The target is a DUF3136 domain-containing protein from Synechococcales.

Target sequence: MAKAPKITIDELEAKYPLYCKALKLLVKEARAIEEIKRSLCWDRLALLHRSLPGRYKSPEHLMDLLQRPQPVS

Starting nanobody, numbered sequentially along the chain: EVQLAESGGGLVEPGGSLRLSCAASGRTSSILAMGWGRQAPGKQRELVATIDSGGLTSYVDSVKGRFTISRDNAKNTVYLQMNSLKPEDTAVYYCNAFLELPGGVVANSWGQGTQVTVSS

The two are predicted to dock like this:
Amino acid sequence: MAKAPKITIDELEAKYPLYCKALKLLVKEARAIEEIKRSLCWDRLALLHRSLPGRYKSPEHLMDLLQRPQPVS
Amino acid sequence: EVQLAESGGGLVEPGGSLRLSCAASGRTSSILAMGWGRQAPGKQRELVATIDSGGLTSYVDSVKGRFTISRDNAKNTVYLQMNSLKPEDTAVYYCNAFLELPGGVVANSWGQGTQVTVSS
Repeated sequence: MAKAPKITIDELEAKYPLYCKALKLLVKEARAIEEIKRSLCWDRLALLHRSLPGRYKSPEHLMDLLQRPQPVS
Repeated sequence: EVQLAESGGGLVEPGGSLRLSCAASGRTSSILAMGWGRQAPGKQRELVATIDSGGLTSYVDSVKGRFTISRDNAKNTVYLQMNSLKPEDTAVYYCNAFLELPGGVVANSWGQGTQVTVSS
């Protein structure tokens, strides 16, 4: 039952800065998720994600993570 | 502010090869990555390959092993070597630049497109 390290946005920005910039653009646009998924910005994000390890799950997961309040440590 | 000029399209038989080129000019210091998209008749444009300023590449599955993106760091030029071409690769191919603008804003710029036709 050892916990795997949780992925953070700070880790994403440090390791995959281009991906993180693309992700932040999409969130900043404040559009409905269905509209976002039809955009070329989403297509770029999806393509960049293919270079990420499997622990990063999906672009949708990371988008949700970016939009959560940062936990106080 | 970034201009993209594609070349290298044409007509080729199945199994053939083409090499596309894209030269970037203007505010090229804002370029974070370049890549190629394509739009087949009746379909939406899709990105197929990217290369970032550090040389990291990524491809969609349908072109992996057949297409190779590369960059001439000195010229702000990217190339797409397309081998083992299939009729389903027929599309207009567009060069793409992913840009960082002032204020941390990102944007895409697209070229005019070059036609690639694979037909026997």

None of these binders has been made or tested, so every structure and outcome here is a prediction.

## Mutant 1: L32Q

The starting design has no reliable pose on the target, so its contacts are unknown. What happens when L32Q puts a polar amide in place of a greasy CDR1 side chain?

The mutant scores below the start, which remains the running best. Its pose is also uncertain, leaving no contacts to explain the drop.

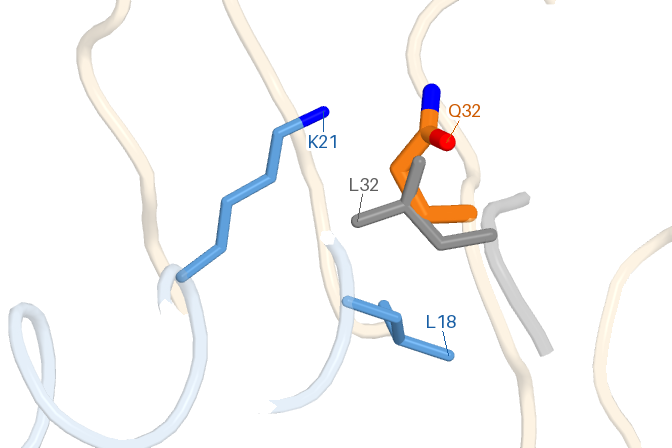
L32Q is shown with target L18 and K21, the old side chain in gray, the new in orange and the target's residues in blue. In every panel, a dashed line is a polar contact in that particular model; the discussion ignores those that don't recur across predictions.

## Mutant 2: F98K

Binder F98, in CDR3, likewise has no known partner. Does F98K, trading its aromatic ring for a long, positive side chain, help?

It comes out behind in the prediction. The binder still finds no settled position, so the cause is unclear.

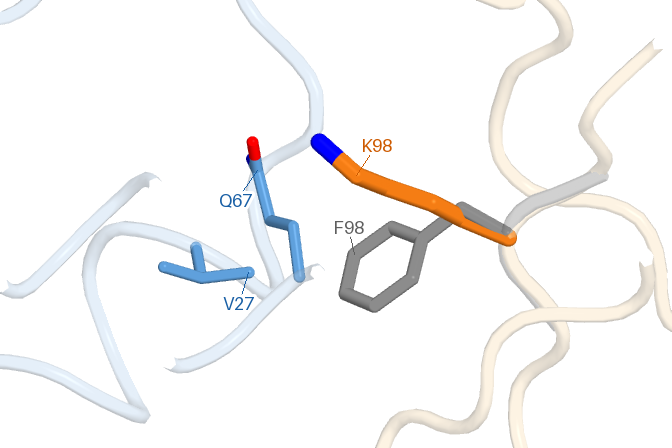
F98K is shown with target V27 and Q67, the old binder laid onto the new pose.

## Mutant 3: N108Q

N108Q lengthens a CDR3 amide, also without known contacts, by one carbon. Does the extra reach matter?

The edit is predicted to be harmless but no improvement. The pose stays unresolved, and the start remains the running best.

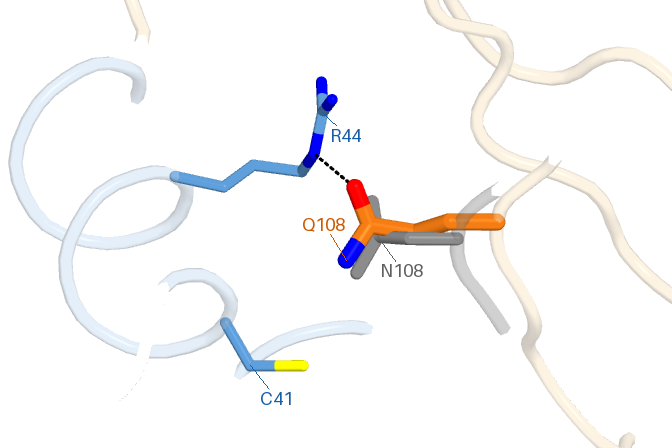
N108Q is shown with target C41 and R44.

## Mutant 4: F98A

What if F98A cuts the same CDR3 phenylalanine, still with no assigned partner, down to a methyl group?

The mutant scores far above the start and becomes the running best. A credible pose appears, with binder A98 resting against target R44. Since neither phenylalanine nor lysine gives such a pose, a long or bulky side chain here probably keeps the binder from approaching the arginine's helix.

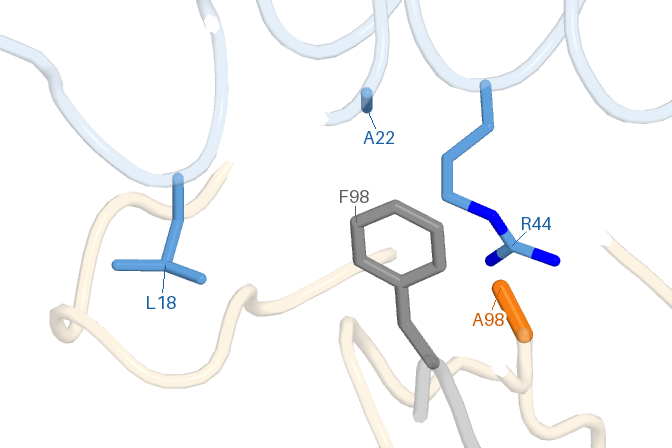
F98A is shown with target L18, A22 and R44.

## Mutant 5: G35Y

With A98 in place, binder G35 in CDR1 makes no lasting contact with the target. How does G35Y, which adds a large ring, fare?

It is predicted to be very harmful and is dropped. The binder no longer has a dependable pose, suggesting that tyrosine crowds either the interface or the nanobody's own side chains.

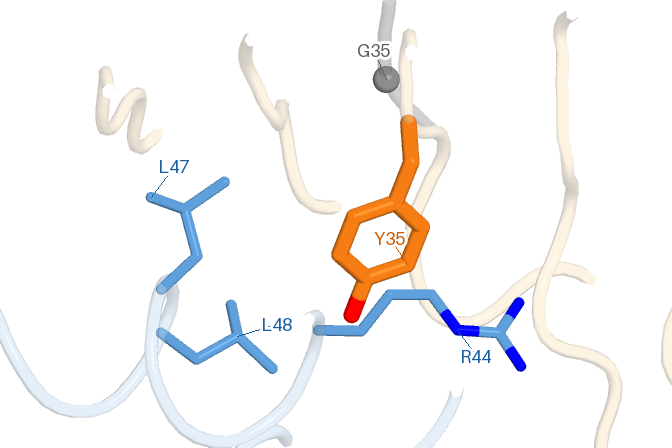
G35Y is shown with target R44, L47 and L48.

## Mutant 6: S53W and V106L

Binder S53 in CDR2 lies against target L18, and V106 in CDR3 against target L25 and C41. What comes of enlarging both with S53W and V106L?

The pair comes out ahead in the prediction and is carried forward. Binder L106 keeps valine's partners and adds target L26, while W53 only grazes target L18. Elsewhere, binder L32 settles on target L18, and binder Y59 loses a backbone hydrogen bond to target R50. Leucine's longer reach into a hydrophobic patch is a plausible cause, though neither edit is tested alone.

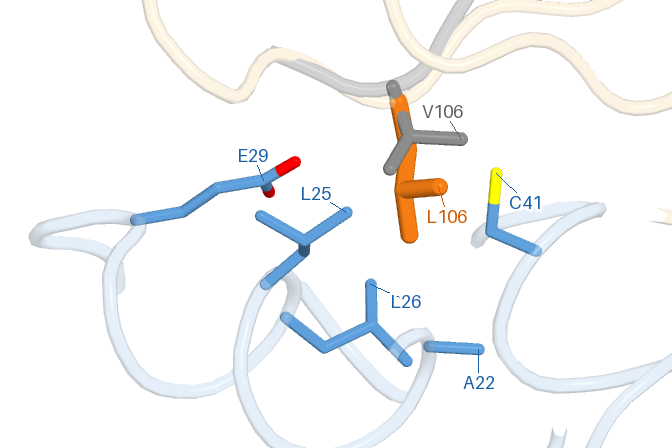
V106L is shown with target A22, L25, L26, E29 and C41.

## Mutant 7: S58Y and G103F

Binder S58 in CDR2 nestles against target L47 and L48, hydrogen bonding to the target's L47 backbone and S51. In CDR3, G103 just brushes target K28. Do the rings brought by S58Y and G103F suit these sites?

The mutant is far inferior by the score. Binder Y58 touches target L47 and R50 and bonds to the latter, but serine's hydrogen bonds are gone, and F103 finds no steady partner. Packing also shifts around binder L32, L47 and T50, mostly through losses. Tyrosine may be too large to sit so near the target helix, although F103 could share the blame.

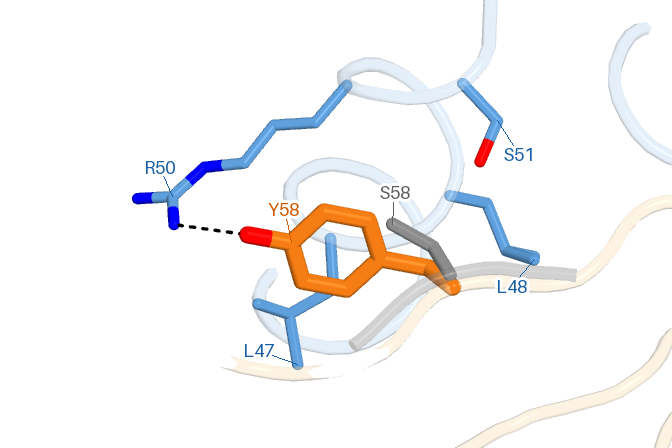
S58Y is shown with target L47, L48, R50 and S51.

## Mutant 8: L32P and G103D

Binder L32 leans on target L18, while G103 skims target K28. What follows when L32P stiffens CDR1 and G103D adds an acid to CDR3?

This mutant scores far below the running best. Binder P32 hardly reaches target L18, D103 forms no stable contact, and binder L106 loses target L26. Both edits restrict the backbone, so either may distort a loop that positions hydrophobic side chains.

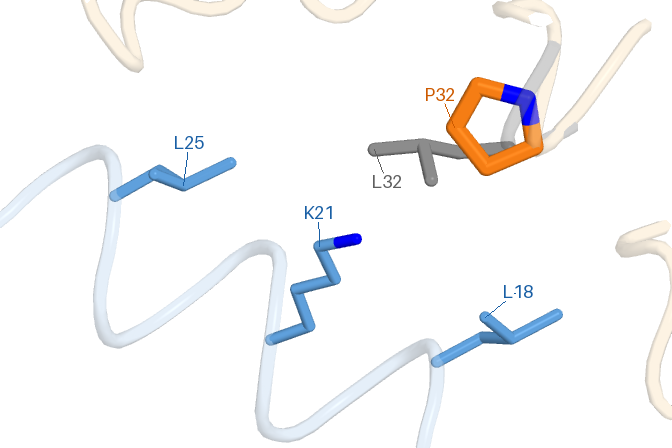
L32P is shown with target L18, K21 and L25.

## Mutant 9: N96S and E100D

In CDR3, N96 hydrogen bonds to target R44, and E100 forms a salt bridge with target K21 while lying against target L25. Can the shorter side chains of N96S and E100D do the same work?

Together they are predicted to be very harmful, and the pose becomes uncertain. Polarity and charge are preserved, so reach probably matters at one or both positions.

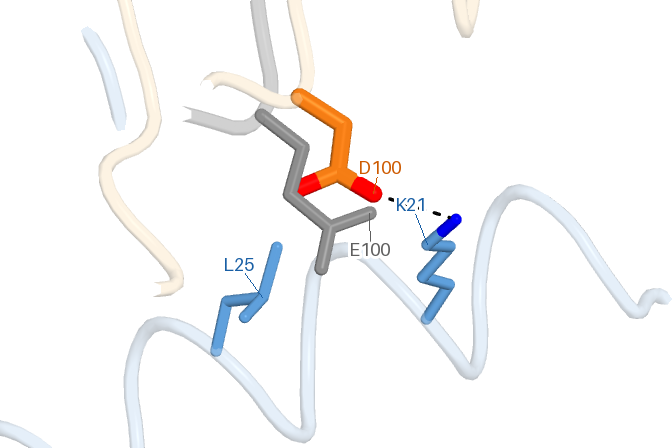
E100D is shown with target K21 and L25.

## Mutant 10: D52N and Y59K

In CDR2, D52 rests on target L18, and Y59 lightly touches target L47 and R50. D52N removes a negative charge and Y59K adds a positive one. Which way does the prediction move?

The mutant comes out far behind. Binder K59 makes a backbone hydrogen bond to target R50, but N52 only grazes target L18 and L48, and binder S58 slips off target L48. A more positive binder may be a poor match for a site bearing target K21, R44 and R50.

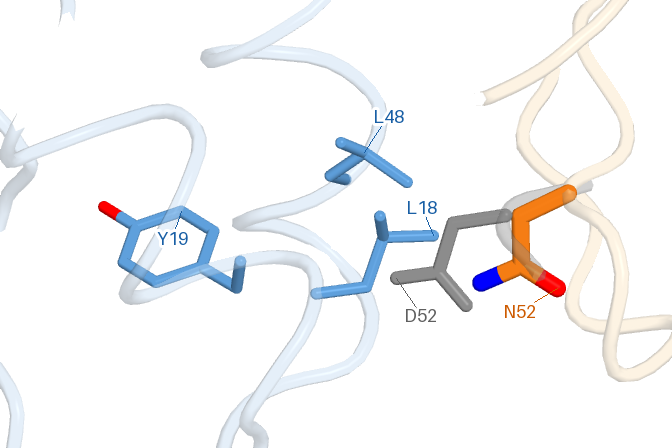
D52N is shown with target L18, Y19 and L48.

## Mutant 11: T50W

Binder T50 in CDR2 sits among target R44, L47 and L48. Does T50W fill that space better?

The edit is inferior by the score. Binder W50 keeps target R44 and L48 but loses target L47, and the binder's own framework L47 trades target R44 for target L47. New contacts, from binder L56 to target Y19 and binder E100 to target K21, do not compensate. The indole seems too bulky for this central site.

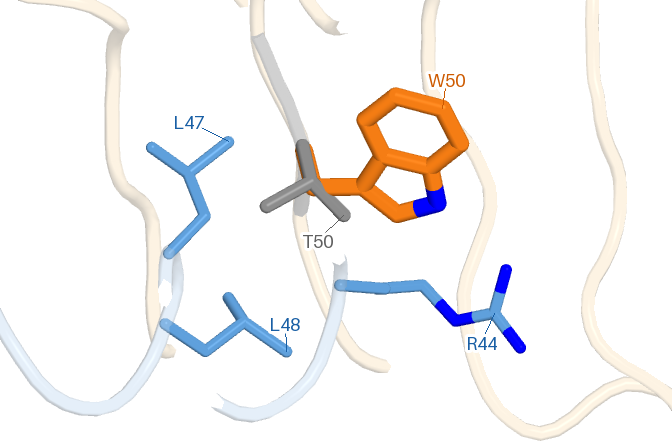
T50W is shown with target R44, L47 and L48.

## Mutant 12: E100R and N108F

Binder E100 pairs with target K21 and touches target L25, while binder N108 meets target L40 and hydrogen bonds to target R44. How does CDR3 take a charge reversal, E100R, alongside a new ring, N108F?

The result scores far below the running best, and no trustworthy pose remains. Arginine facing target K21 would turn attraction into repulsion, a likely cost that cannot be separated from the effect of F108.

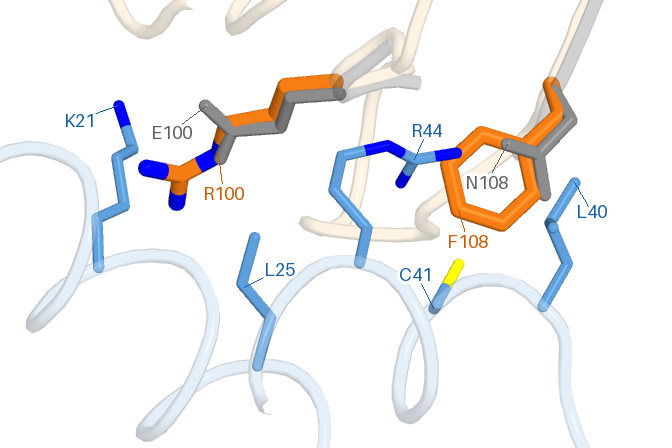
N108F and E100R are shown with target K21, L25, L40, C41 and R44, the mutant laid onto the earlier design's pose.

## Mutant 13: D52N and G54N

Binder D52 lies against target L18, which G54 only just reaches. What do D52N and G54N achieve by placing amides in CDR2?

They are predicted to be very harmful, leaving the binder without a clear placement. Both mutants containing D52N fare badly, hinting that the acid matters, but that edit is never isolated. Losing glycine could also strain the turn.

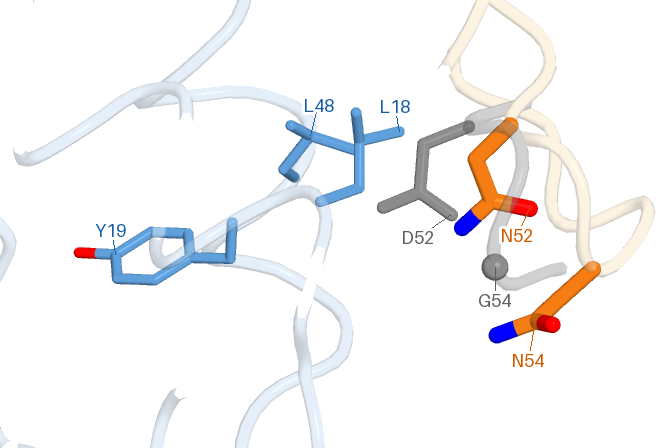
D52N and G54N are shown with target L18, Y19 and L48.

## Mutant 14: L106H and N108D

Binder L106 covers target L25, L26 and C41, and N108 touches target L40 and bonds to target R44. Is a more polar CDR3, through L106H and N108D, an advantage?

The mutant lands far behind in the prediction. Binder D108 gains a salt bridge with target R44, but both new residues now touch target L18, and H106 has moved over to target L48 and S51. Binder E100 also loses target L25. The salt bridge apparently cannot repay abandoning the hydrophobic patch.

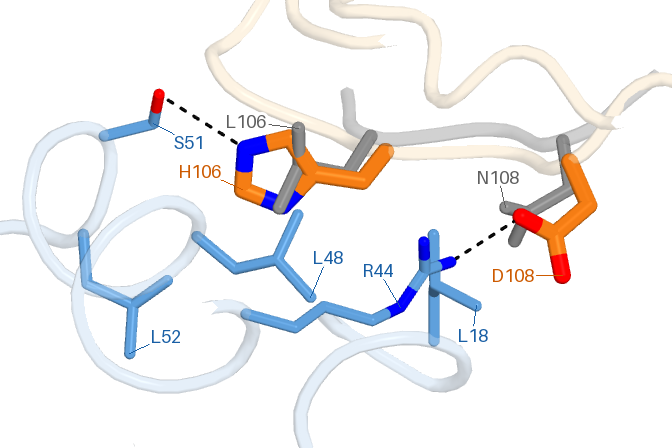
L106H and N108D are shown with target L18, R44, L48, S51 and L52, the old binder laid onto the new pose.

## Mutant 15: L32I and S58A

Binder L32 contacts target L18, while S58 fits against target L47 and L48 and bonds to the target's L47 backbone and S51. What happens when L32I moves a branch and S58A removes the hydroxyl?

The pair is predicted to be harmless, with no clear gain, so the running best stays. Both new residues keep the old packing, and binder E100 adds packing against target K21. Serine's hydrogen bonds vanish, suggesting that smallness matters more than the hydroxyl at binder position 58, unless the other changes offset a loss.

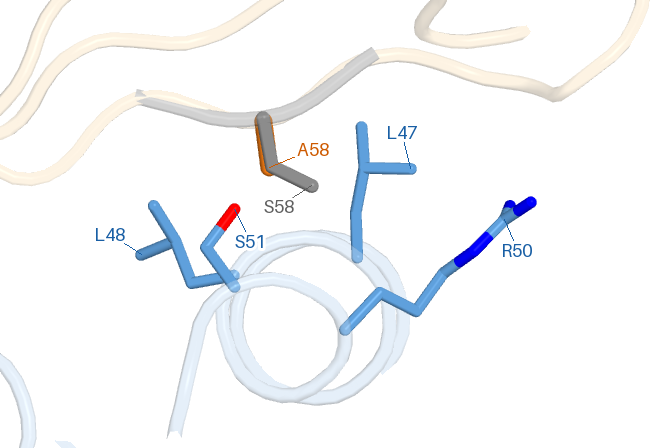
S58A is shown with target L47, L48, R50 and S51.

## Mutant 16: A33G and T50V

Binder A33 in CDR1 brushes target R44, and T50 contacts target R44, L47 and L48. A33G removes a methyl group, while T50V puts one in place of a hydroxyl. Do such small edits register?

The mutant is superior by the score and becomes the running best. Both positions keep their partners. Binder M34 gains a backbone hydrogen bond to target R44 as binder N108 loses its bond there, framework V60 meets target L47, and binder L32 leaves target L18. Valine may suit the neighboring leucines better, and glycine may let the arginine approach the backbone, but the credit cannot be divided.

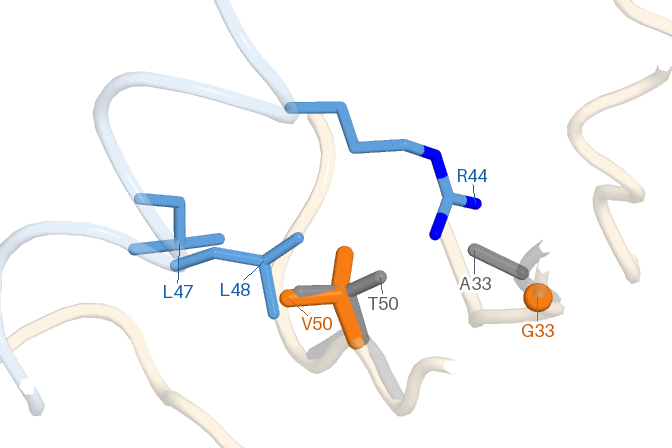
T50V and A33G are shown with target R44, L47 and L48.

## Mutant 17: V50T and L56V

Binder V50 touches target R44, L47 and L48, and its CDR2 neighbor L56 spans target Y16, L48, S51 and L52. What if V50T restores threonine while L56V shortens the leucine?

This scores below the new running best. Binder T50 loses target R44, and V56 loses target S51 and L52. Target R44 also bonds to binder N108 again instead of M34. Reduced hydrophobic coverage, from either edit or both, is the likely cost.

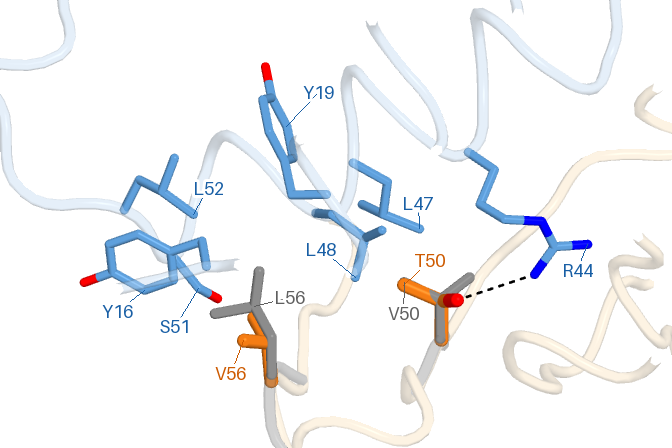
L56V and V50T are shown with target Y16, Y19, R44, L47, L48, S51 and L52.

## Mutant 18: D52M and S58H

Binder D52 rests on target L18, and S58 touches target L47 while bonding to its backbone and to target S51. How do the larger side chains of D52M and S58H fare?

They come out far behind in the prediction. Binder M52 contacts target L18 and L48. Binder H58 meets target L47 and R50 and keeps the bond to target S51, but not the backbone bond. Binder L56 gains target Y19, and target R44 switches from binder M34 to N108. Bulk at position 58 or the missing acid at 52 may outweigh the added packing.

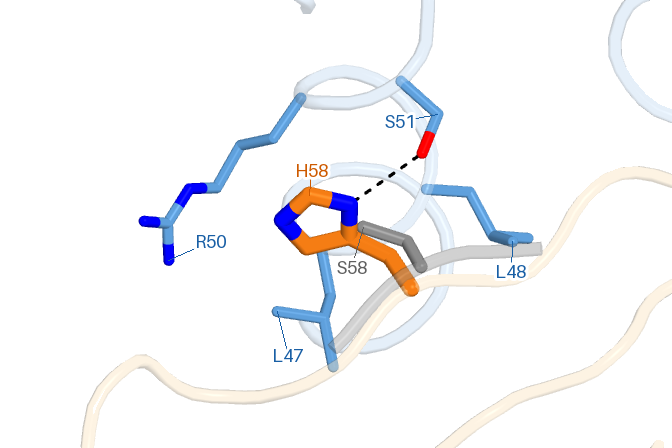
S58H is shown with target L47, L48, R50 and S51.

## Mutant 19: G54Y and Y59F

Binder G54 grazes target L18, and Y59 makes only glancing contact with target L47 and R50. Does CDR2 benefit when G54Y adds a ring and Y59F removes a hydroxyl?

The mutant scores about level with the running best and is not kept. Binder Y54 lies on target P17 and L18, F59 stays peripheral, and binder N96 loses its hydrogen bond to target R44. The gain and the loss may cancel.

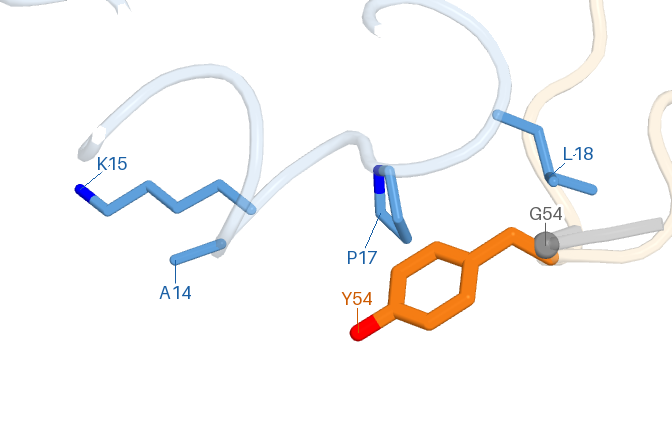
G54Y is shown with target A14, K15, P17 and L18.

## What the predictions favor

The best design overall is mutant 16, which carries A33G, T50V, S53W, F98A and V106L. It scores far above the start and has a confidently modelled interface.

Final sequence: EVQLAESGGGLVEPGGSLRLSCAASGRTSSILGMGWGRQAPGKQRELVAVIDWGGLTSYVDSVKGRFTISRDNAKNTVYLQMNSLKPEDTAVYYCNAALELPGGVLANSWGQGTQVTVSS

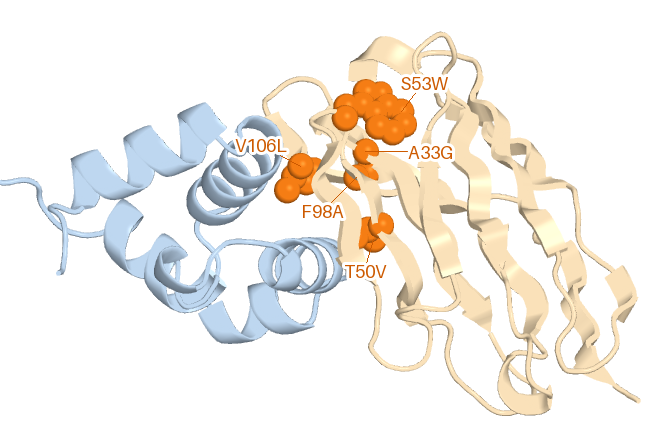
The whole final complex is shown with the target in pale blue, the binder in pale orange and the side chains that differ from the start as orange spheres.

The predictions favor a binder that makes room for target R44. Alanine at binder position 98 is the only edit shown to help on its own, and it lies against that arginine while binder N96 and the M34 backbone supply hydrogen bonds.

Around this center, they favor medium-sized hydrophobic side chains. Binder V50 meets target R44, L47 and L48; binder L56 covers target Y16, L48, S51 and L52; and binder L106 covers target A22, L25, L26 and C41. The framework contributes too, with its L47 and W110 on target L40 and its V60 on target L47. Binder position 58 appears to need a small residue, such as serine or alanine.

Acids complement the target's positive charges, with binder E100 pairing with target K21 and framework D61 with target R50. Binder D52 also seems worth keeping, although it forms no salt bridge with the target.

The predictions argue against bulk at binder positions 35, 50 and 98. On the less certain evidence of paired edits, they also disfavor rings at 58, proline at 32, a polar residue at 106, shorter side chains at 56, 96 and 100, and added positive charge facing this site.